The surface this binder covers on its target, a DksA C4-type domain-containing protein, spans helices and neighbouring loops, with tryptophans and leucines lying among polar and charged side chains. The binder is a nanobody of 125 residues, whose three binding loops are CDR1, CDR2 and CDR3. All structures and outcomes here are computed predictions, so real binding may differ.

Target sequence: MSEPGILLTARALVLHDLAARGFDDAVTVSALEDAVAERQWWLDQWPDGAEHIAGLVAQDMQDRLTDSGVRWPRCTACDDLNDHELRIEPELGPDPHWVCERAGISVSRLGQLT

Starting binder sequence: EVQLVESGGGLVQPGGSLTLSCAASGFTVSTYPAAWYRQAPGKKRELVAGIPTDDVFLYMDSVKGRFTISRDNAKNSVYLQMNSLRAEDTAVYYCATTSGRRALSRILDGEDLLWGQGTLVTVSS

Numbering runs sequentially along each chain and follows no antibody scheme. Every substitution is in the binder. Each variant is built on and compared with the current lead, initially the starting design.

## Variant 1

Should p.Thr98Val, p.Leu108Phe and p.Gly110Pro together make binding worse than the current lead's? Yes, it is predicted to be far worse.

In the lead, CDR3's Leu108 rests against target Trp42, Trp46 and Leu92, while Thr98 and Gly110 make no lasting contact. The variant cannot be placed reliably on the target, and no single substitution can be blamed. All three are dropped.

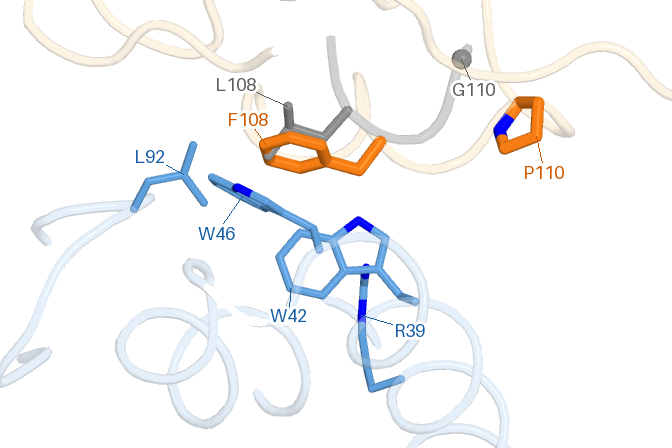
The sites of p.Leu108Phe and p.Gly110Pro, with old side chains gray, new ones orange, and target Arg39, Trp42, Trp46 and Leu92 blue. Dashes in these pictures mark polar contacts in a single prediction; the description keeps to bonds found in a majority of the models.

## Variant 2

Is p.Ser105Arg favourable or unfavourable for binding? Favourable, by prediction, and this variant becomes the lead.

Ser105 in CDR3 only grazes the target. Arginine lies along target Leu56 and Gln59 and forms salt bridges with Asp60 and Asp63. Reaching this acidic pair probably outweighs the repulsion from nearby target Arg39.

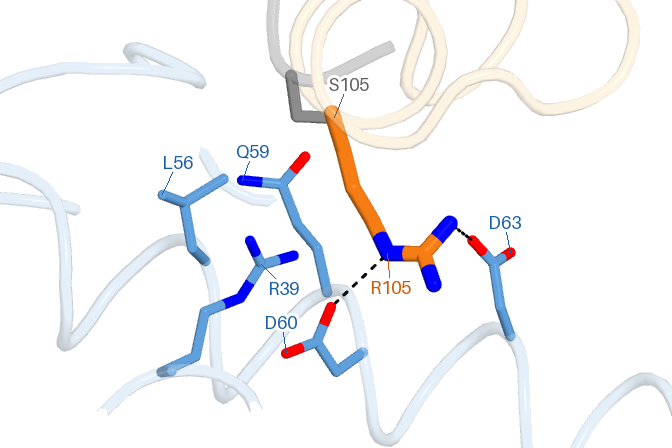
The p.Ser105Arg site with target Arg39, Leu56, Gln59, Asp60 and Asp63.

## Variant 3

Is p.Arg105Ser with p.Leu108Tyr positive, negative or null for affinity? Strongly negative, the prediction suggests, so the lead stands.

No dependable binding arrangement emerges. Serine gives up the new salt bridges, but the starting design docks without them. That points to tyrosine fitting poorly where the binder's Leu108 meets target Trp42, Leu56 and Leu92.

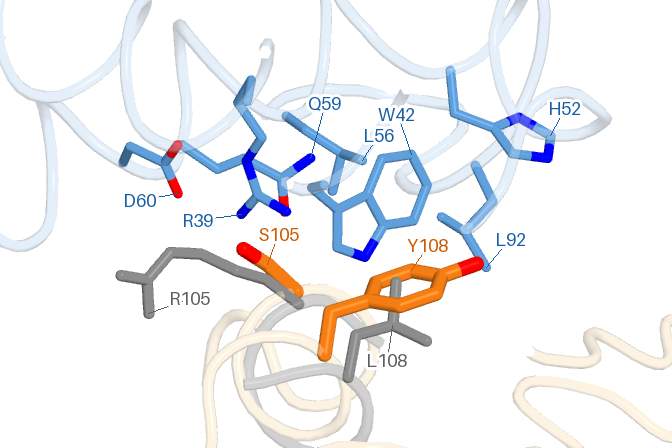
The p.Arg105Ser and p.Leu108Tyr sites with target Trp42, Leu56, Asp60 and Leu92.

## Variant 4

Should a variant carrying p.Leu58Tyr and p.Tyr59Phe bind worse than the current lead? No, it is expected to bind better, and both substitutions are kept.

In CDR2, Leu58 touches target Trp42 and Trp46, whereas Tyr58 leans on Trp46 alone. That tryptophan also gains a hydrogen bond to the binder's Phe57 backbone and contact with its Leu108. Binder position 59 loses a faint contact with target Gln45. A better fit around the tryptophan may explain the gain.

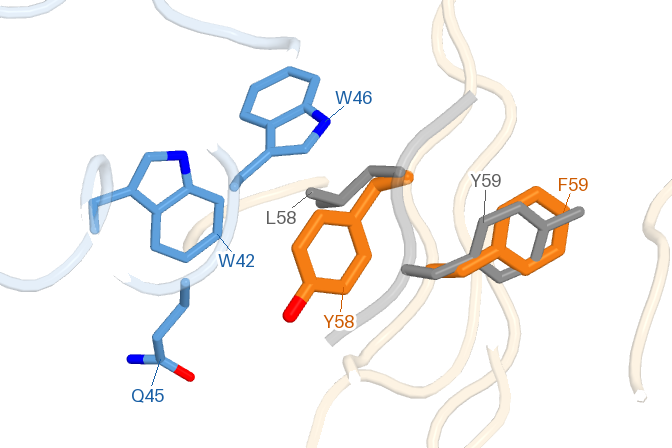
The p.Leu58Tyr and p.Tyr59Phe sites with target Trp42, Gln45 and Trp46.

## Variant 5

Is p.Tyr58Leu alone favourable or unfavourable? Unfavourable for predicted binding, so tyrosine stays.

Leucine regains target Trp42, but target Trp46 loses its hydrogen bond to binder Phe57 and its contact with binder Leu108. In this setting, tyrosine seems to help by positioning other binder residues.

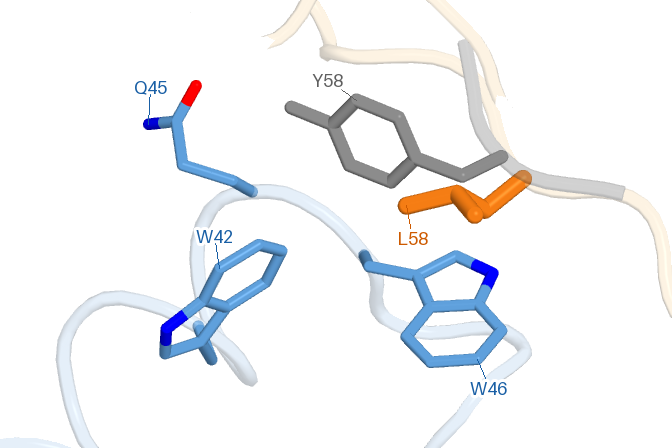
The p.Tyr58Leu site with target Trp42, Gln45 and Trp46.

## Variant 6

How do p.Pro33Ala, p.Pro52Leu and p.Tyr58Leu together rate for affinity? Positive, as modelled, and all three pass into the lead.

In CDR2, Leu52 keeps proline's contact with target Leu92 and adds Trp46, which binder Leu58 also touches. Ala33 in CDR1, like the proline it replaces, has no stable contact. Framework Met60 now meets target Trp42 and Gln45. Broader hydrophobic packing plausibly more than repays the loss of tyrosine, though the contributions cannot be separated.

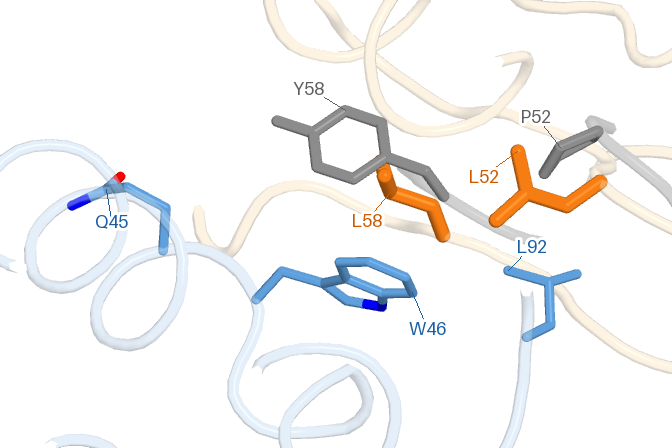
The p.Tyr58Leu and p.Pro52Leu sites with target Gln45, Trp46 and Leu92.

## Variant 7

Should p.Leu52Tyr with p.Arg102Lys weaken binding? Yes, the predicted loss is large, and neither is kept.

The lead's Arg102, in CDR3, forms a salt bridge with target Asp63 and a hydrogen bond with Gln62. The variant has no trustworthy placement. Lysine may keep the charge without the bonding geometry, or tyrosine may crowd target Trp46 and Leu92.

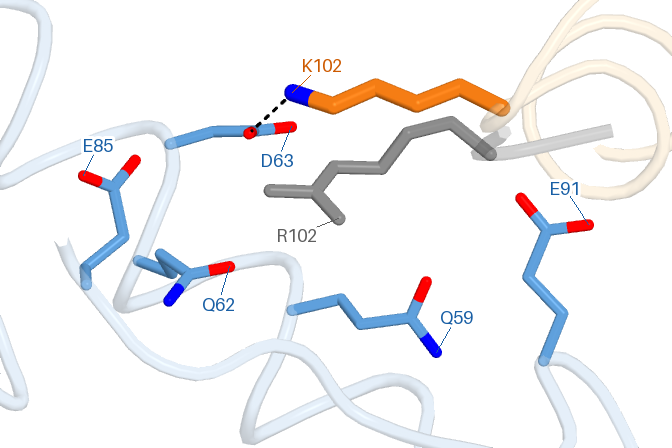
The p.Arg102Lys site with target Gln59, Gln62, Asp63 and Glu91.

## Variant 8

Does p.Leu108Glu favour or disfavour binding? It is computed to be highly unfavourable, leaving the lead unchanged.

The binder's Leu108 sits against target Trp42, and with glutamate the complex becomes uncertain. Burying a charge against that hydrophobic ring is probably costly.

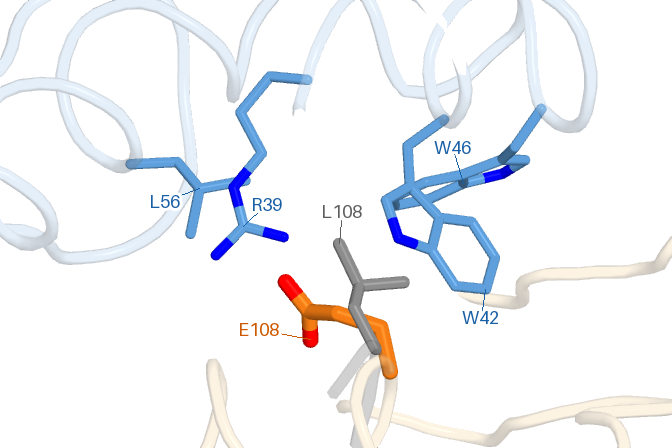
The p.Leu108Glu variant overlaid on the lead's pose, with target Arg39, Trp42, Trp46 and Leu56.

## Variant 9

Are p.Arg101His and p.Arg105Asp jointly positive, negative or null for affinity? Strongly negative in the prediction, so both are discarded.

In the lead, CDR3's Arg101 pairs with target Glu101, and its Arg105 with target Asp60 and Asp63. The variant finds no convincing fit. Aspartate facing two acids is a likely cause, although histidine may contribute.

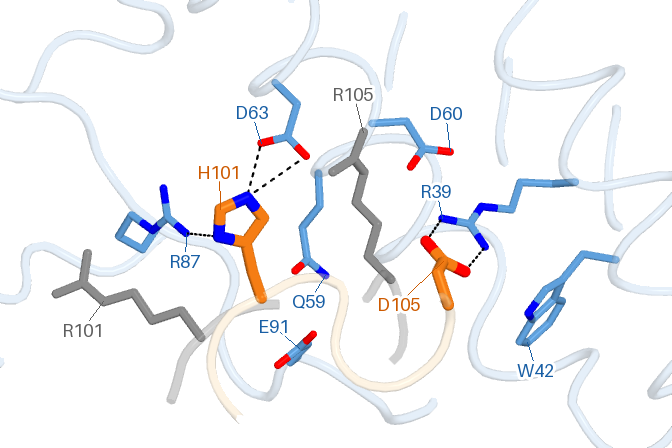
The p.Arg105Asp and p.Arg101His sites with target Asp60, Asp63, Arg87 and Glu91.

## Variant 10

Should combining p.Phe59Tyr, p.Leu108Phe and p.Asp109Arg give worse binding than the current lead? Yes, far worse binding is expected, and the lead holds.

The binder's Phe59 only brushes the target, but its Leu108 contacts target Trp42 and its Asp109 pairs with target Arg39. Charge reversal and added bulk could each hurt, and without a reliable complex the cause stays open.

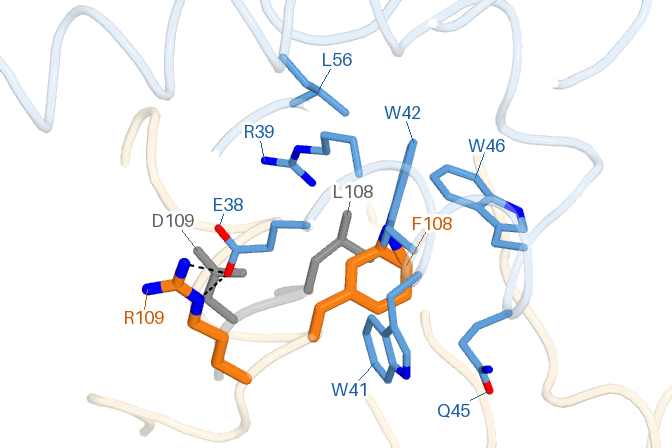
The p.Leu108Phe and p.Asp109Arg sites with target Glu38, Arg39, Trp42 and Trp46.

## Variant 11

Is the set p.Phe57Ile, p.Arg101Asn and p.Ala103Lys favourable for binding? No, it is modelled as very unfavourable and is set aside.

The binder's new Lys103 forms a salt bridge with target Asp63, but its Arg102 loses that same partner. Position 57 loses its backbone hydrogen bond to target Trp46, and position 101 its pairing with target Glu101. A new charge pair apparently cannot cover these losses.

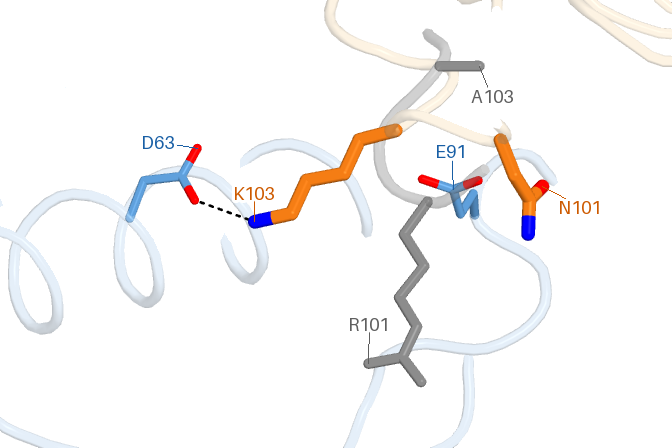
The p.Arg101Asn and p.Ala103Lys sites with target Asp63 and Glu91, the old binder overlaid on the new pose.

## Variant 12

Is p.Arg105His positive, negative or null for affinity? Most likely null, by prediction, so arginine stays.

Histidine gives up the salt bridges to target Asp60 and Asp63, yet hydrogen-bonds to Asp60 and the Leu56 backbone while touching Leu56 and Gln59. It also avoids the like charge of target Arg39. Hydrogen bonding and packing seem able to stand in for charge here.

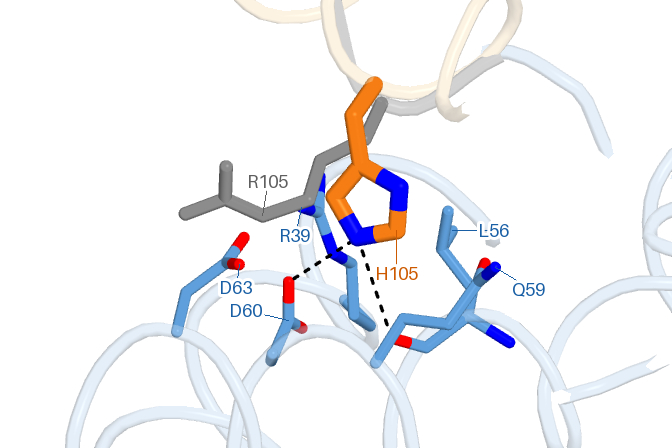
The p.Arg105His site with target Arg39, Leu56, Gln59, Asp60 and Asp63.

## Variant 13

Should the variant with p.Ala34Val, p.Ser99Arg and p.Leu108Phe bind worse? Yes, much worse according to the prediction, and it is not kept.

Binder positions 34 and 99 have no consistent target contact before or after. Phe108 reaches beyond target Trp42 to Trp46 and Leu56, while binder Arg101 loses target Arg87 and Glu101. The larger ring may displace CDR3, but either accompanying substitution could too.

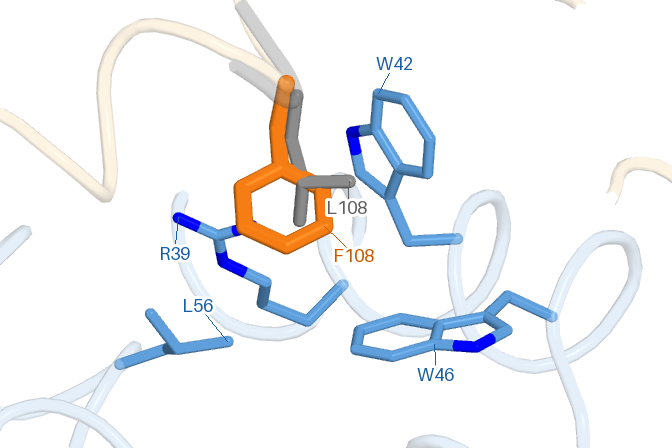
The p.Leu108Phe site with target Arg39, Trp42, Trp46 and Leu56.

## Variant 14

Are p.Gly100Met, p.Arg101Trp and p.Leu104Tyr together favourable or unfavourable? Unfavourable for computed binding, so the lead remains.

In CDR3, Leu104 nestles among target Trp46, His52, Leu56 and Leu92, whereas tyrosine meets only Glu91 and Leu92. The binder's Trp101 still touches target Arg87 but cannot form the salt bridge to Glu101, and its Met100 finds no steady partner. Lost packing and lost charge pairing may both matter.

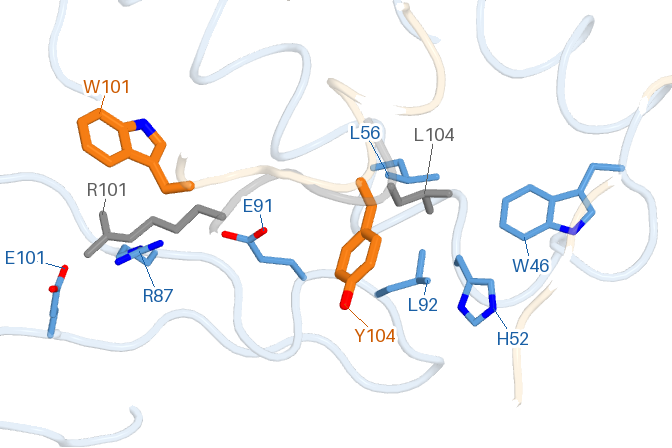
The p.Leu104Tyr and p.Arg101Trp sites with target Trp46, His52, Leu56, Arg87, Leu92 and Glu101.

## Variant 15

How does p.Gly100Met with p.Arg105Glu rate for affinity? Strongly negative, as predicted, and both are dropped.

The binder no longer has a clear position on the target. Gly100 only skims target Glu91, and the previous variant still docks with methionine there. Suspicion therefore falls on glutamate, which would face target Asp60 and Asp63 with a repelling charge.

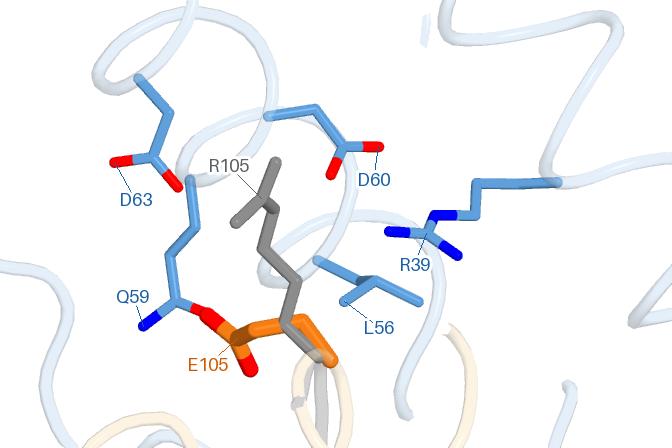
The p.Arg105Glu site, with the variant overlaid on the lead's pose, beside target Arg39, Asp60 and Asp63.

## Variant 16

Should p.Leu108Phe by itself bind worse than the current lead? Yes, it is predicted to bind far worse, so leucine stays.

Replacing the leucine that rests on target Trp42 is enough to leave no credible complex. Both side chains are hydrophobic, so size and shape probably matter too.

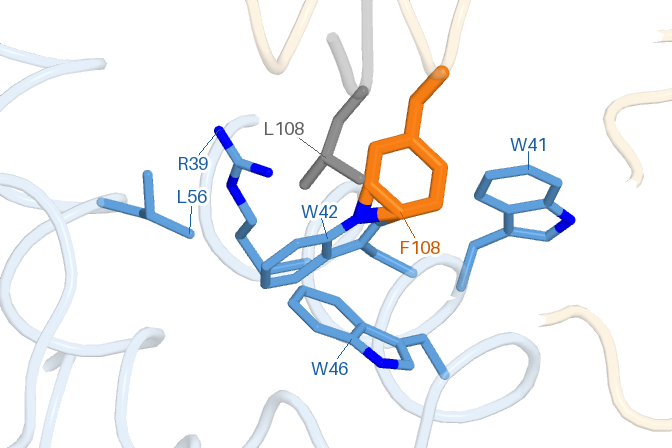
The p.Leu108Phe site with target Trp41, Trp42, Trp46 and Leu56.

## Variant 17

Is p.Arg102His favourable or unfavourable for binding? It is expected to be unfavourable, and arginine is retained.

Histidine keeps the contact with target Gln59 and the backbone hydrogen bond to Glu91, but loses the bond to Gln62 and the salt bridge to Asp63. It probably lacks the necessary reach and charge.

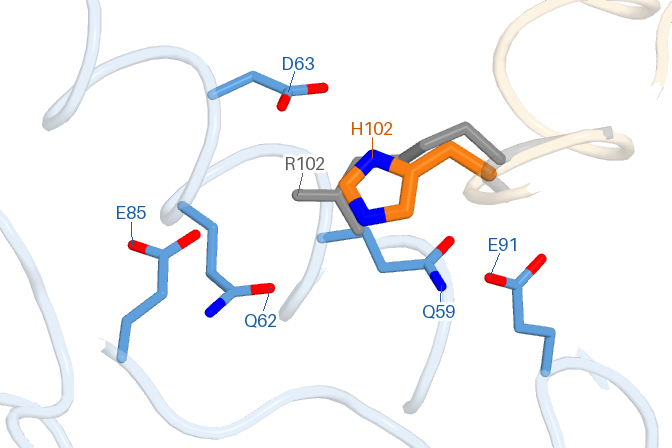
The p.Arg102His site with target Gln59, Gln62, Asp63 and Glu91.

## The overall lead

Variant 6 is the best design, with a confidently modelled interface and far better predicted binding than the start. It carries p.Pro33Ala, p.Pro52Leu, p.Tyr59Phe and p.Ser105Arg, with position 58 back at leucine.

Final binder sequence: EVQLVESGGGLVQPGGSLTLSCAASGFTVSTYAAAWYRQAPGKKRELVAGILTDDVFLFMDSVKGRFTISRDNAKNSVYLQMNSLRAEDTAVYYCATTSGRRALRRILDGEDLLWGQGTLVTVSS

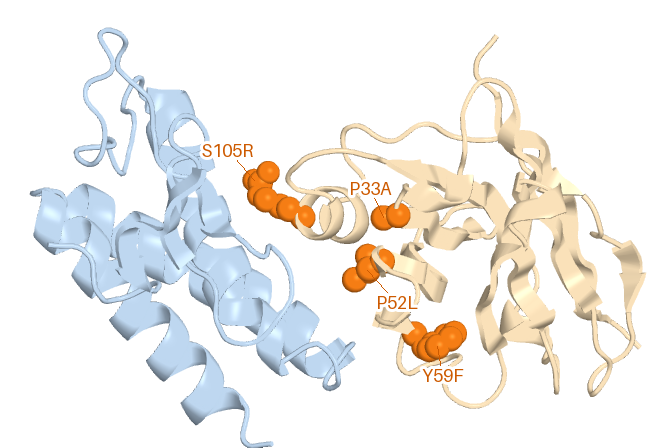
The whole final complex, with the target pale blue, the binder pale orange and side chains that differ from the start as orange spheres.

## What this target wants

The predictions favour a CDR3 that complements the target's charges. Binder Arg102 engages target Gln62 and Asp63, and binder Arg105 pairs with Asp60 and Asp63, although histidine at 105 does about as well. Binder Arg101 and Asp109 pair with target Glu101 and Arg39 respectively, though neither is tested alone.

They also favour binder leucines at 52, 104 and 108 over the hydrophobic patch of target Trp42, Trp46, Leu56 and Leu92, with the firmest evidence at 108. The binder's Phe57 backbone, Met60 and position 58 support this patch, with leucine or tyrosine serving at 58 depending on the surrounding sequence.

The substitutions to avoid, by these predictions, are aromatic or acidic residues at binder position 108, histidine at 102 and, judging from combined changes, acids at 105.